The target is an RNA methyltransferase: MAFDEDLADRIRGVLGPRTGVTEKKMFGGLAFLLDGKMFCGIAKDDLMVRVGPDYHEEALQKPHVRPMDFTGRPMKGYVFVGPAGCDTEDDVAEWVERGTNFVSTLPVKSRSG

The starting binder is a nanobody, numbered sequentially along its chain: QVQLQESGGGLVQAGGSLRLSCAASGYTFGIIAEGWYRQAPGKEREFVAAIVGRSILNYADSVKGRFTISRDNAKNTVYLQMNSLKPEDTAVYYCAADVLVGYELVEYWGQGTQVTVSS

The two are predicted to dock like this:
């Protein structure tokens, strides 16, 4: 897989032994999921974060952040963060927690919790 | 919900070129990544190349410098330009996409196209 394995380890460090977290390789990267809901991932050297629609515009004001789009249309609530925006453990932790906090607000699938 | 159709495979002599196409239809606005895997007889399926987001391009080391992935947004089609082909590139090539459907990340696959490189 052609993604930053060191960044993956740093994300794992922030998440620790958190229940319900799984990883899924995706084309060109790695996705992290909480209870089946993707909250962040890695695309090559960039962090991908599901910040949600309410935080989208605020996230884009931060340095090294840009919108995620695939088809030429930005996906509201999803951003890429370049390597300079993930320099420190605190940077990575902030983005990871933003993603987990957002997906925790979403409707839960049928499962004991 | 997402259908992927590969085309462009065939038989080619070593050193030659082929261009594979993967046309996507259906629920395409949820696609976040699209790319190619290949599987040779008796081997595990391996990553070849992908596009993530608008312009993040990833390649397996074995194809870097020889293969180029690109996308035509108007046609919802991803291309794999394969140059300087070698016999070890012989495989079934699969297009695949990771798609956000509701809150889930779902994988969709094409049926594959055969590429055979003769020495």
């Amino acid at each position: 897989m052609a993604f930053d394995e060191d960044l993956a380890d740093r994300i794992r460090g922030v998440l620790g032994p958190r229940t319900g977290v799984t990883e899924k390789k995706m084309f060109g990267g790695l996705a992290f999921l909480l209870d089946g809901k993707m909250f962040c991932g890695i695309a090559k050297d960039d962090l991908m974060v599901r910040v949600g629609p309410d935080y989208h515009e605020e996230a884009l004001q931060k340095p090294h952040v840009r919108p995620m789009d695939f088809t030429g249309r930005p996906m509201k609530g999803y951003v890429f963060v370049g390597p300079a925006g993930c320099d420190t453990e605190d940077d990575v932790a902030e983005w990871v927690e933003r993603g987990t906090n957002f997906v925790s607000t979403l409707p839960v699938k049928s499962r004991s919790g | 919900q997402v259908q992927l159709q590969e085309s462009g495979g065939g038989l080619v002599q070593a050193g030659g070129s082929l261009r594979l196409s993967c046309a996507a239809s259906g629920y395409t606005f949820g696609i976040i990544a699209e790319g190619w895997y290949r599987q040779a007889p008796g081997k595990e399926r391996e990553f070849v190349a992908a596009i993530v987001g608008r312009s993040i391009l990833n390649y397996a080391d074995s194809v870097k410098g020889r293969f180029t992935i690109s996308r035509d947004n108007a046609k919802n089609t991803v291309y794999l330009q394969m140059n300087s082909l070698k016999p070890e590139d012989t495989a079934v090539y699969y297009c695949a996409a990771d798609v956000l459907v509701g809150y889930e990340l779902v994988e969709y696959w094409g049926q594959g196209t055969q590429v055979t490189v003769s020495s």

All structures and binding outcomes here are computed predictions, not laboratory measurements.

How would you characterise the effect of swapping the binder's tyrosine 103 to proline? Predicted binding is unchanged, so the starting design remains the reference, the best so far. In the CDR3 loop, tyrosine rests against target Lys37, Leu106 and Pro107. Proline keeps only Lys37, while binder Leu100 gains target Met75, suggesting the aromatic ring is dispensable.

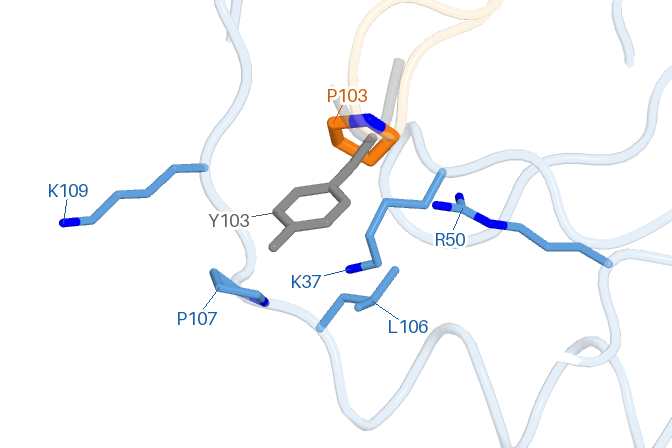
Tyrosine 103 (gray) to proline (orange), with target Lys37, Leu106 and Pro107 (blue). Here and below, any dashes link polar atoms that lie close in one sampled model; the description keeps to bonds found in a majority of the models.

Does swapping threonine 28 to tyrosine give the target a stronger partner? No, an equivalent one is predicted, and the reference stays. Either CDR1 residue only grazes target Thr71, so the larger ring finds nothing more to hold.

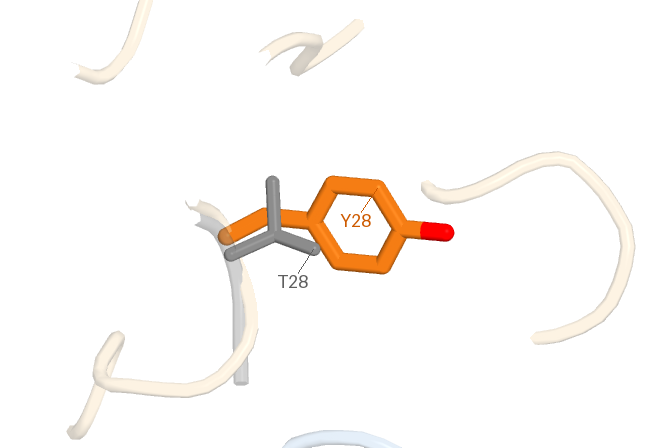
Threonine 28 to tyrosine, with no target residue close enough to draw.

Would swapping alanine 33 to methionine and tyrosine 59 to isoleucine leave binding unaffected? No, predicted binding drops, and neither is kept. Ala33 in CDR1 brushes target Phe27 and Phe70, while Tyr59 in CDR2 makes no lasting contact. The candidate cannot be placed reliably on the target. Methionine may crowd the rings, but either swap could be responsible.

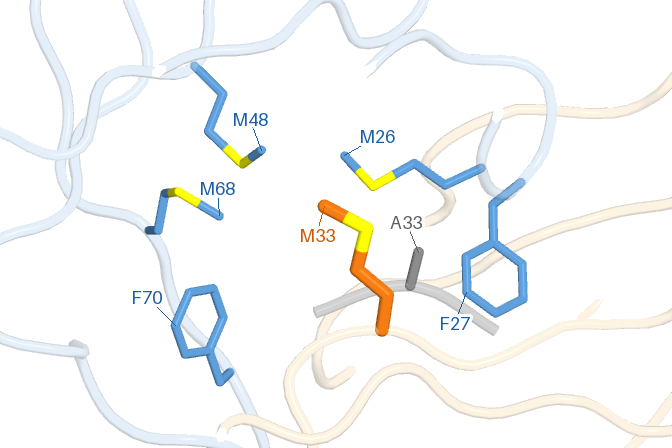
Alanine 33 to methionine, with target Met26, Phe27 and Phe70.

Is swapping isoleucine 32 to tyrosine and tyrosine 103 to methionine an improvement or a regression? A large predicted regression, so both are discarded. Ile32 in CDR1 nestles among target Met38, Met48, Met68 and Met75, and no dependable bound structure emerges after the swaps. Since position 103 tolerates proline, a bulky, polar-tipped ring in this greasy cluster is the likelier culprit, though it is not tested alone.

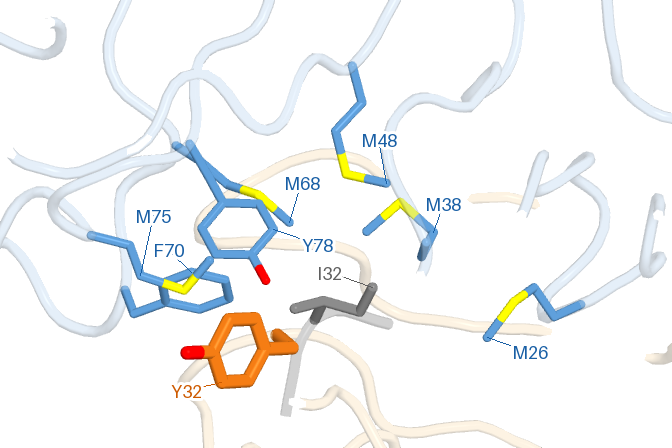
Isoleucine 32 to tyrosine, with target Met38, Met48, Met68 and Met75.

What happens to binding on swapping tyrosine 103 to phenylalanine? It is unchanged in the prediction, and the reference stands. The ring still meets target Lys37, Leu106 and Pro107, so the hydroxyl appears to add little.

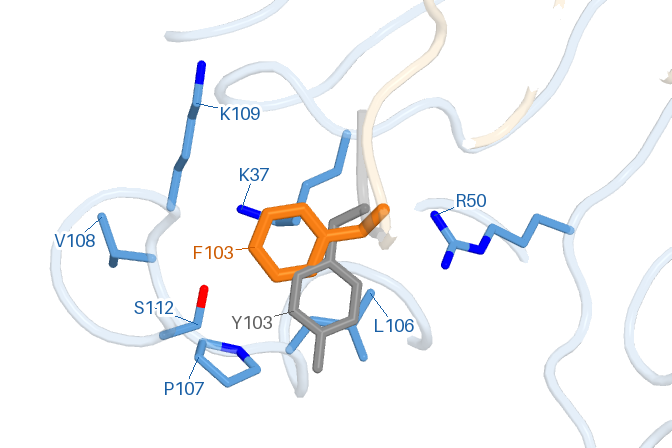
Tyrosine 103 to phenylalanine, with target Lys37, Leu106 and Pro107.

Does swapping glycine 53 to serine make a stronger partner? No, the modelled binding is equivalent, and glycine stays. In CDR2, glycine skims target Asp69, Phe70 and Phe80, whereas serine hydrogen-bonds to the Asp69 backbone and leans on Phe80. That bond may merely repay the cost of shedding water.

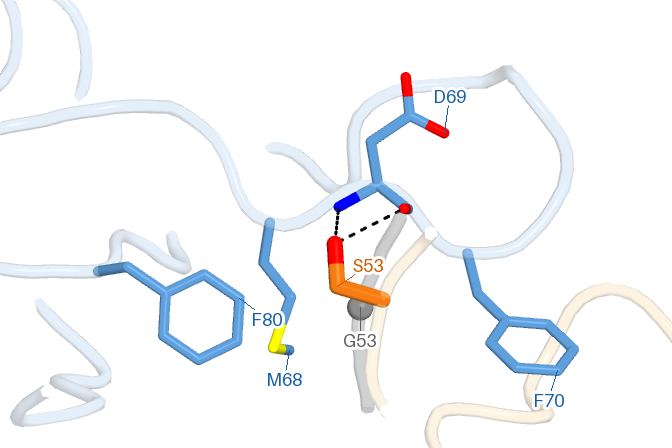
Glycine 53 to serine, with target Asp69, Phe70 and Phe80.

Is it true that swapping glutamate 104 to threonine leaves binding unaffected? Yes, essentially so by prediction, and the reference holds. This CDR3 position trades contact with target Lys109 for a hydrogen bond to the target's Gly36 backbone. Binder Phe29 also reaches target Arg73, and the binder's Tyr103 backbone bonds to target Met38 and Arg50, all without evident benefit.

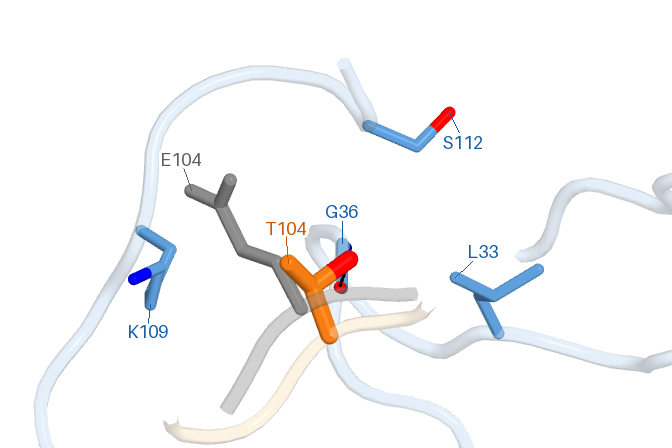
Glutamate 104 to threonine, with target Gly36 and Lys109.

Is swapping valine 52 to isoleucine an improvement or a regression? A predicted improvement, and this candidate becomes the reference. The CDR2 side chain keeps target Ala43 and Phe80 and meets Phe27 instead of Gly28, its extra carbon plausibly filling hydrophobic space. Binder Tyr37 and Asn58 replace Asp98 in hydrogen-bonding to the target's Phe27 backbone. The gain comes despite binder Leu100 leaving target Met38 and binder Leu105 losing its bond to target Lys24.

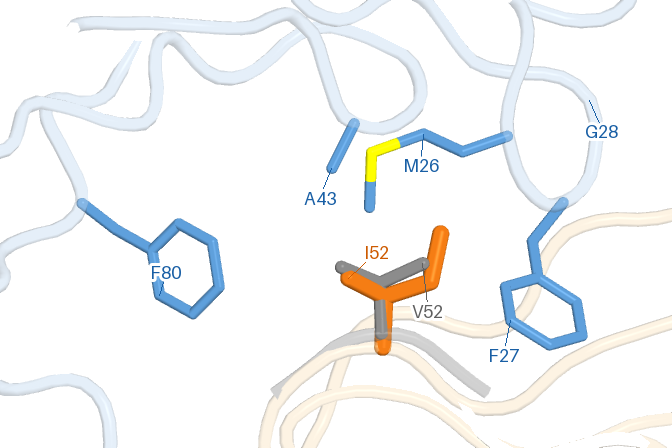
Valine 52 to isoleucine, with target Phe27, Gly28, Ala43 and Phe80.

How does binding fare on swapping isoleucine 51 to valine and isoleucine 56 to phenylalanine? It is predicted to be greatly impaired, and both CDR2 swaps are dropped. Position 51 still touches target Phe70. Position 56 keeps target Ala43, Asp46 and Phe80 but loses Lys44, which also loses its hydrogen bond with the binder's Leu57 backbone. The rigid ring may displace this stretch, although the shorter valine could contribute.

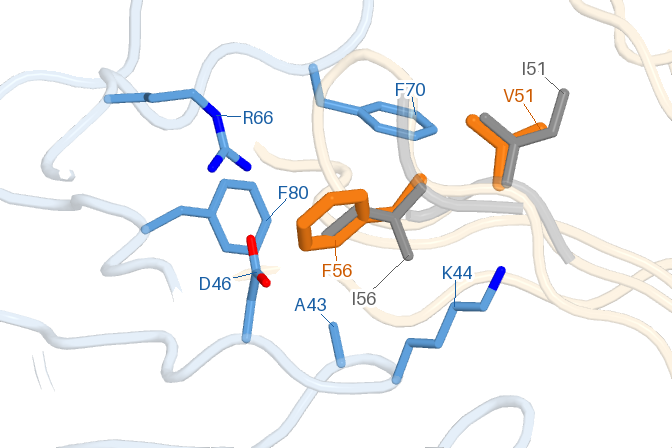
Isoleucine 51 to valine and isoleucine 56 to phenylalanine, with target Lys44, Phe70 and Phe80.

Does the target gain a stronger partner from swapping isoleucine 56 to glutamate and glutamate 107 to aspartate? No, a far weaker one is predicted, and neither is kept. In the reference, Glu107 in CDR3 forms a salt bridge with target Lys24, but the candidate has no trustworthy placement to compare. A negative charge replacing Ile56, beside target Asp46 and Phe80, could bring repulsion and sacrifice hydrophobic contact.

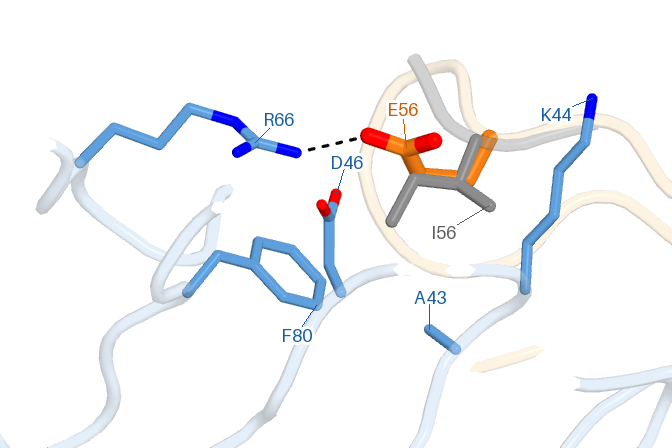
Isoleucine 56 to glutamate, with target Lys44, Asp46 and Phe80.

Would swapping tyrosine 103 to histidine leave binding unaffected? Yes, computed binding is about the same, and tyrosine stays. Tyrosine touches target Leu106 and Pro107 and bonds through its backbone to target Arg50. Histidine touches target Lys37 and Leu106 and also hydrogen-bonds to Arg50, while binder Leu100 regains target Met38. The position again looks permissive.

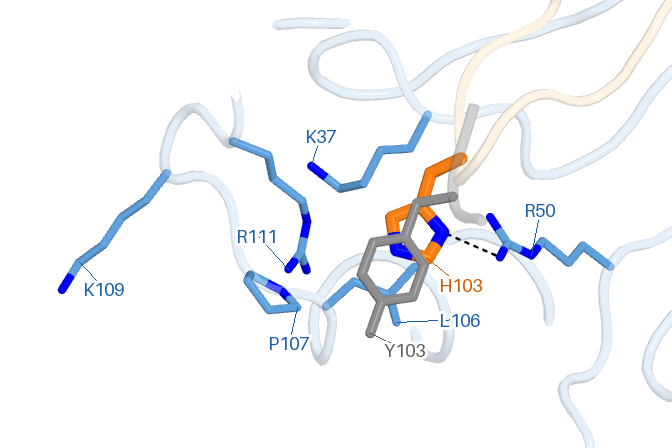
Tyrosine 103 to histidine, with target Lys37, Arg50 and Leu106.

Is swapping leucine 100 to serine and glutamate 107 to aspartate a step forward or back? A step back in predicted binding, so the reference stands. Leu100 in CDR3 lies against target Met75 and Tyr78, whereas small, polar serine scarcely reaches Tyr78. Aspartate preserves the salt bridge with target Lys24, making lost hydrophobic contact the likelier explanation.

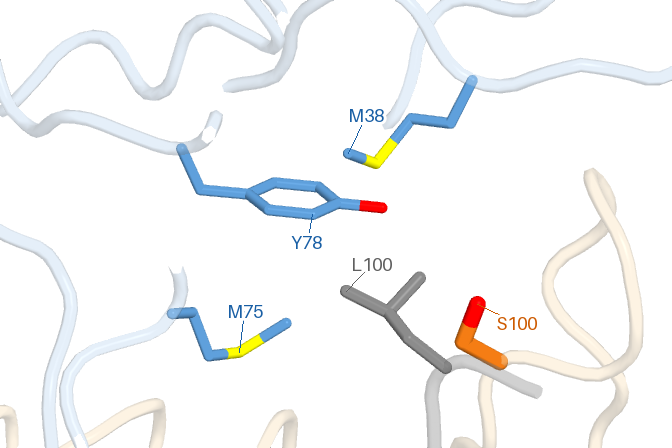
Leucine 100 to serine, with target Met38, Met75 and Tyr78.

What is the outcome of swapping leucine 57 to tyrosine and glutamate 107 to arginine? Predicted binding is unchanged, and neither is adopted. Position 57 in CDR2 bonds to target Lys44 through its backbone with either side chain. Arginine gives up the salt bridge with target Lys24 and lies against target Phe27, whose backbone now bonds to binder Asp98 instead of Tyr37 and Asn58. The salt bridge seems replaceable.

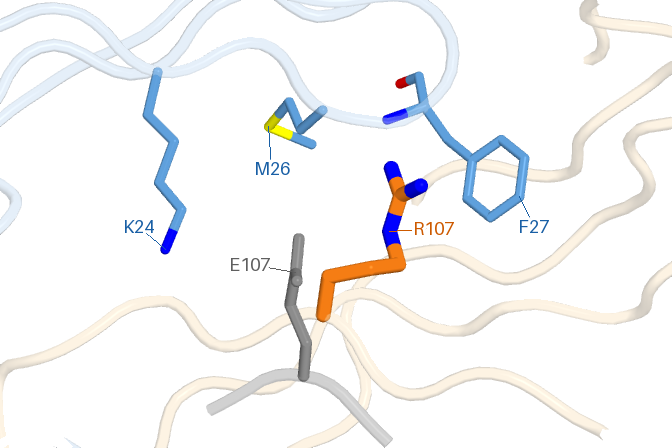
Glutamate 107 to arginine, with target Lys24, Met26 and Phe27.

Does swapping alanine 33 to leucine yield a stronger partner? No, a much weaker one is expected, and alanine stays. Leucine adds target Met26 to alanine's contact with Phe27. However, binder Ile32 loses target Met68, binder Ala50 loses Phe27, and binder Tyr37 loses its bond to that residue's backbone. Despite some new CDR3 contacts, the extra bulk appears to disturb a close fit.

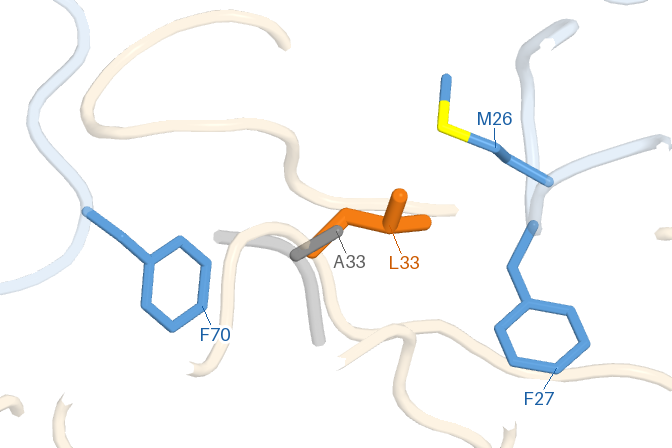
Alanine 33 to leucine, with target Met26, Phe27 and Phe70.

Is binding unaffected by swapping serine 55 to tyrosine and alanine 96 to methionine? Yes, the prediction hardly moves, and the reference holds. Position 55 in CDR2 only grazes target Arg66 either way, and position 96 in CDR3 keeps touching target Phe27. Nearby contacts shift, but both sites seem to have room.

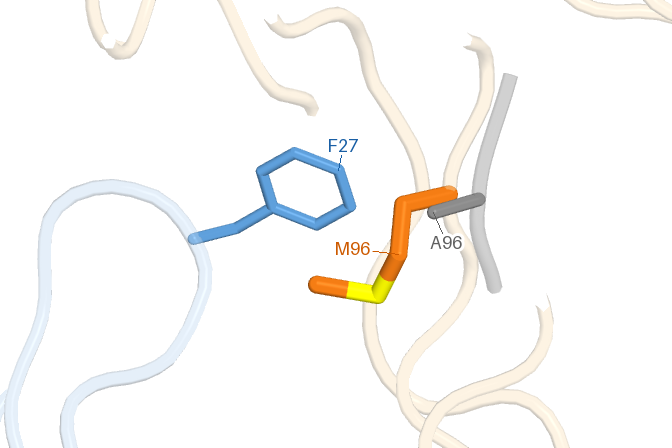
Alanine 96 to methionine, with target Phe27.

Is swapping glutamate 34 to methionine and aspartate 98 to asparagine an improvement or a regression? A large predicted improvement, and this candidate becomes the reference. Position 34 in CDR1 still meets target Phe70, and position 98 in CDR3 still meets target Phe27, so contacts alone do not explain the gain. Each swap removes a negative charge beside a hydrophobic ring, probably making burial less costly, but their separate contributions are unknown.

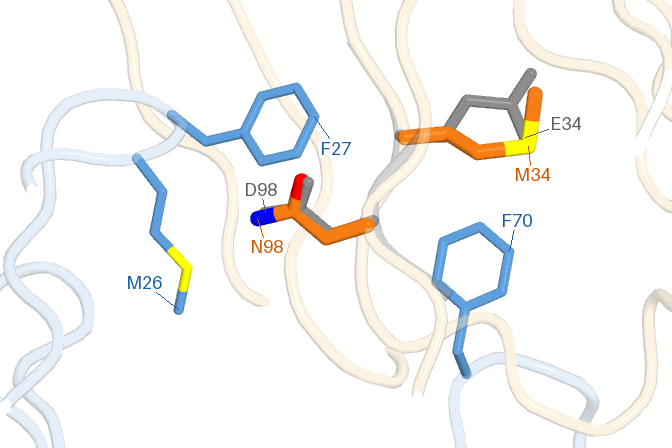
Glutamate 34 to methionine and aspartate 98 to asparagine, with target Met26, Phe27 and Phe70.

The best design overall carries Met34, Ile52 and Asn98 and is predicted to bind far better than the start, with a confidently modelled interface: QVQLQESGGGLVQAGGSLRLSCAASGYTFGIIAMGWYRQAPGKEREFVAAIIGRSILNYADSVKGRFTISRDNAKNTVYLQMNSLKPEDTAVYYCAANVLVGYELVEYWGQGTQVTVSS

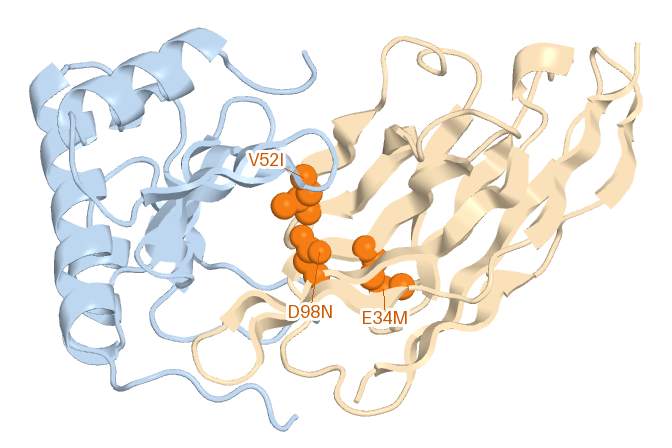
The final complex, with the target pale blue, the binder pale orange and the changed side chains as orange spheres.

The predictions favor a close-fitting, largely uncharged surface around target Phe27 and Phe70. On the binder, that means small Ala33, hydrophobic Ile52, and the neutral pair Met34 and Asn98, with Tyr37 and Asn58 hydrogen-bonding to the target backbone. They also favor aliphatic side chains at binder positions 32 and 100, beside target Met75, and at 56, beside target Phe80.

Binder positions 28, 53, 55, 57, 96, 103, 104 and 107 each tolerate some change without predicted gain. The clearest thing to avoid is bulk at binder position 33. Paired swaps also argue, less directly, against tyrosine at 32, an aromatic or acidic residue at 56, and a small polar one at 100.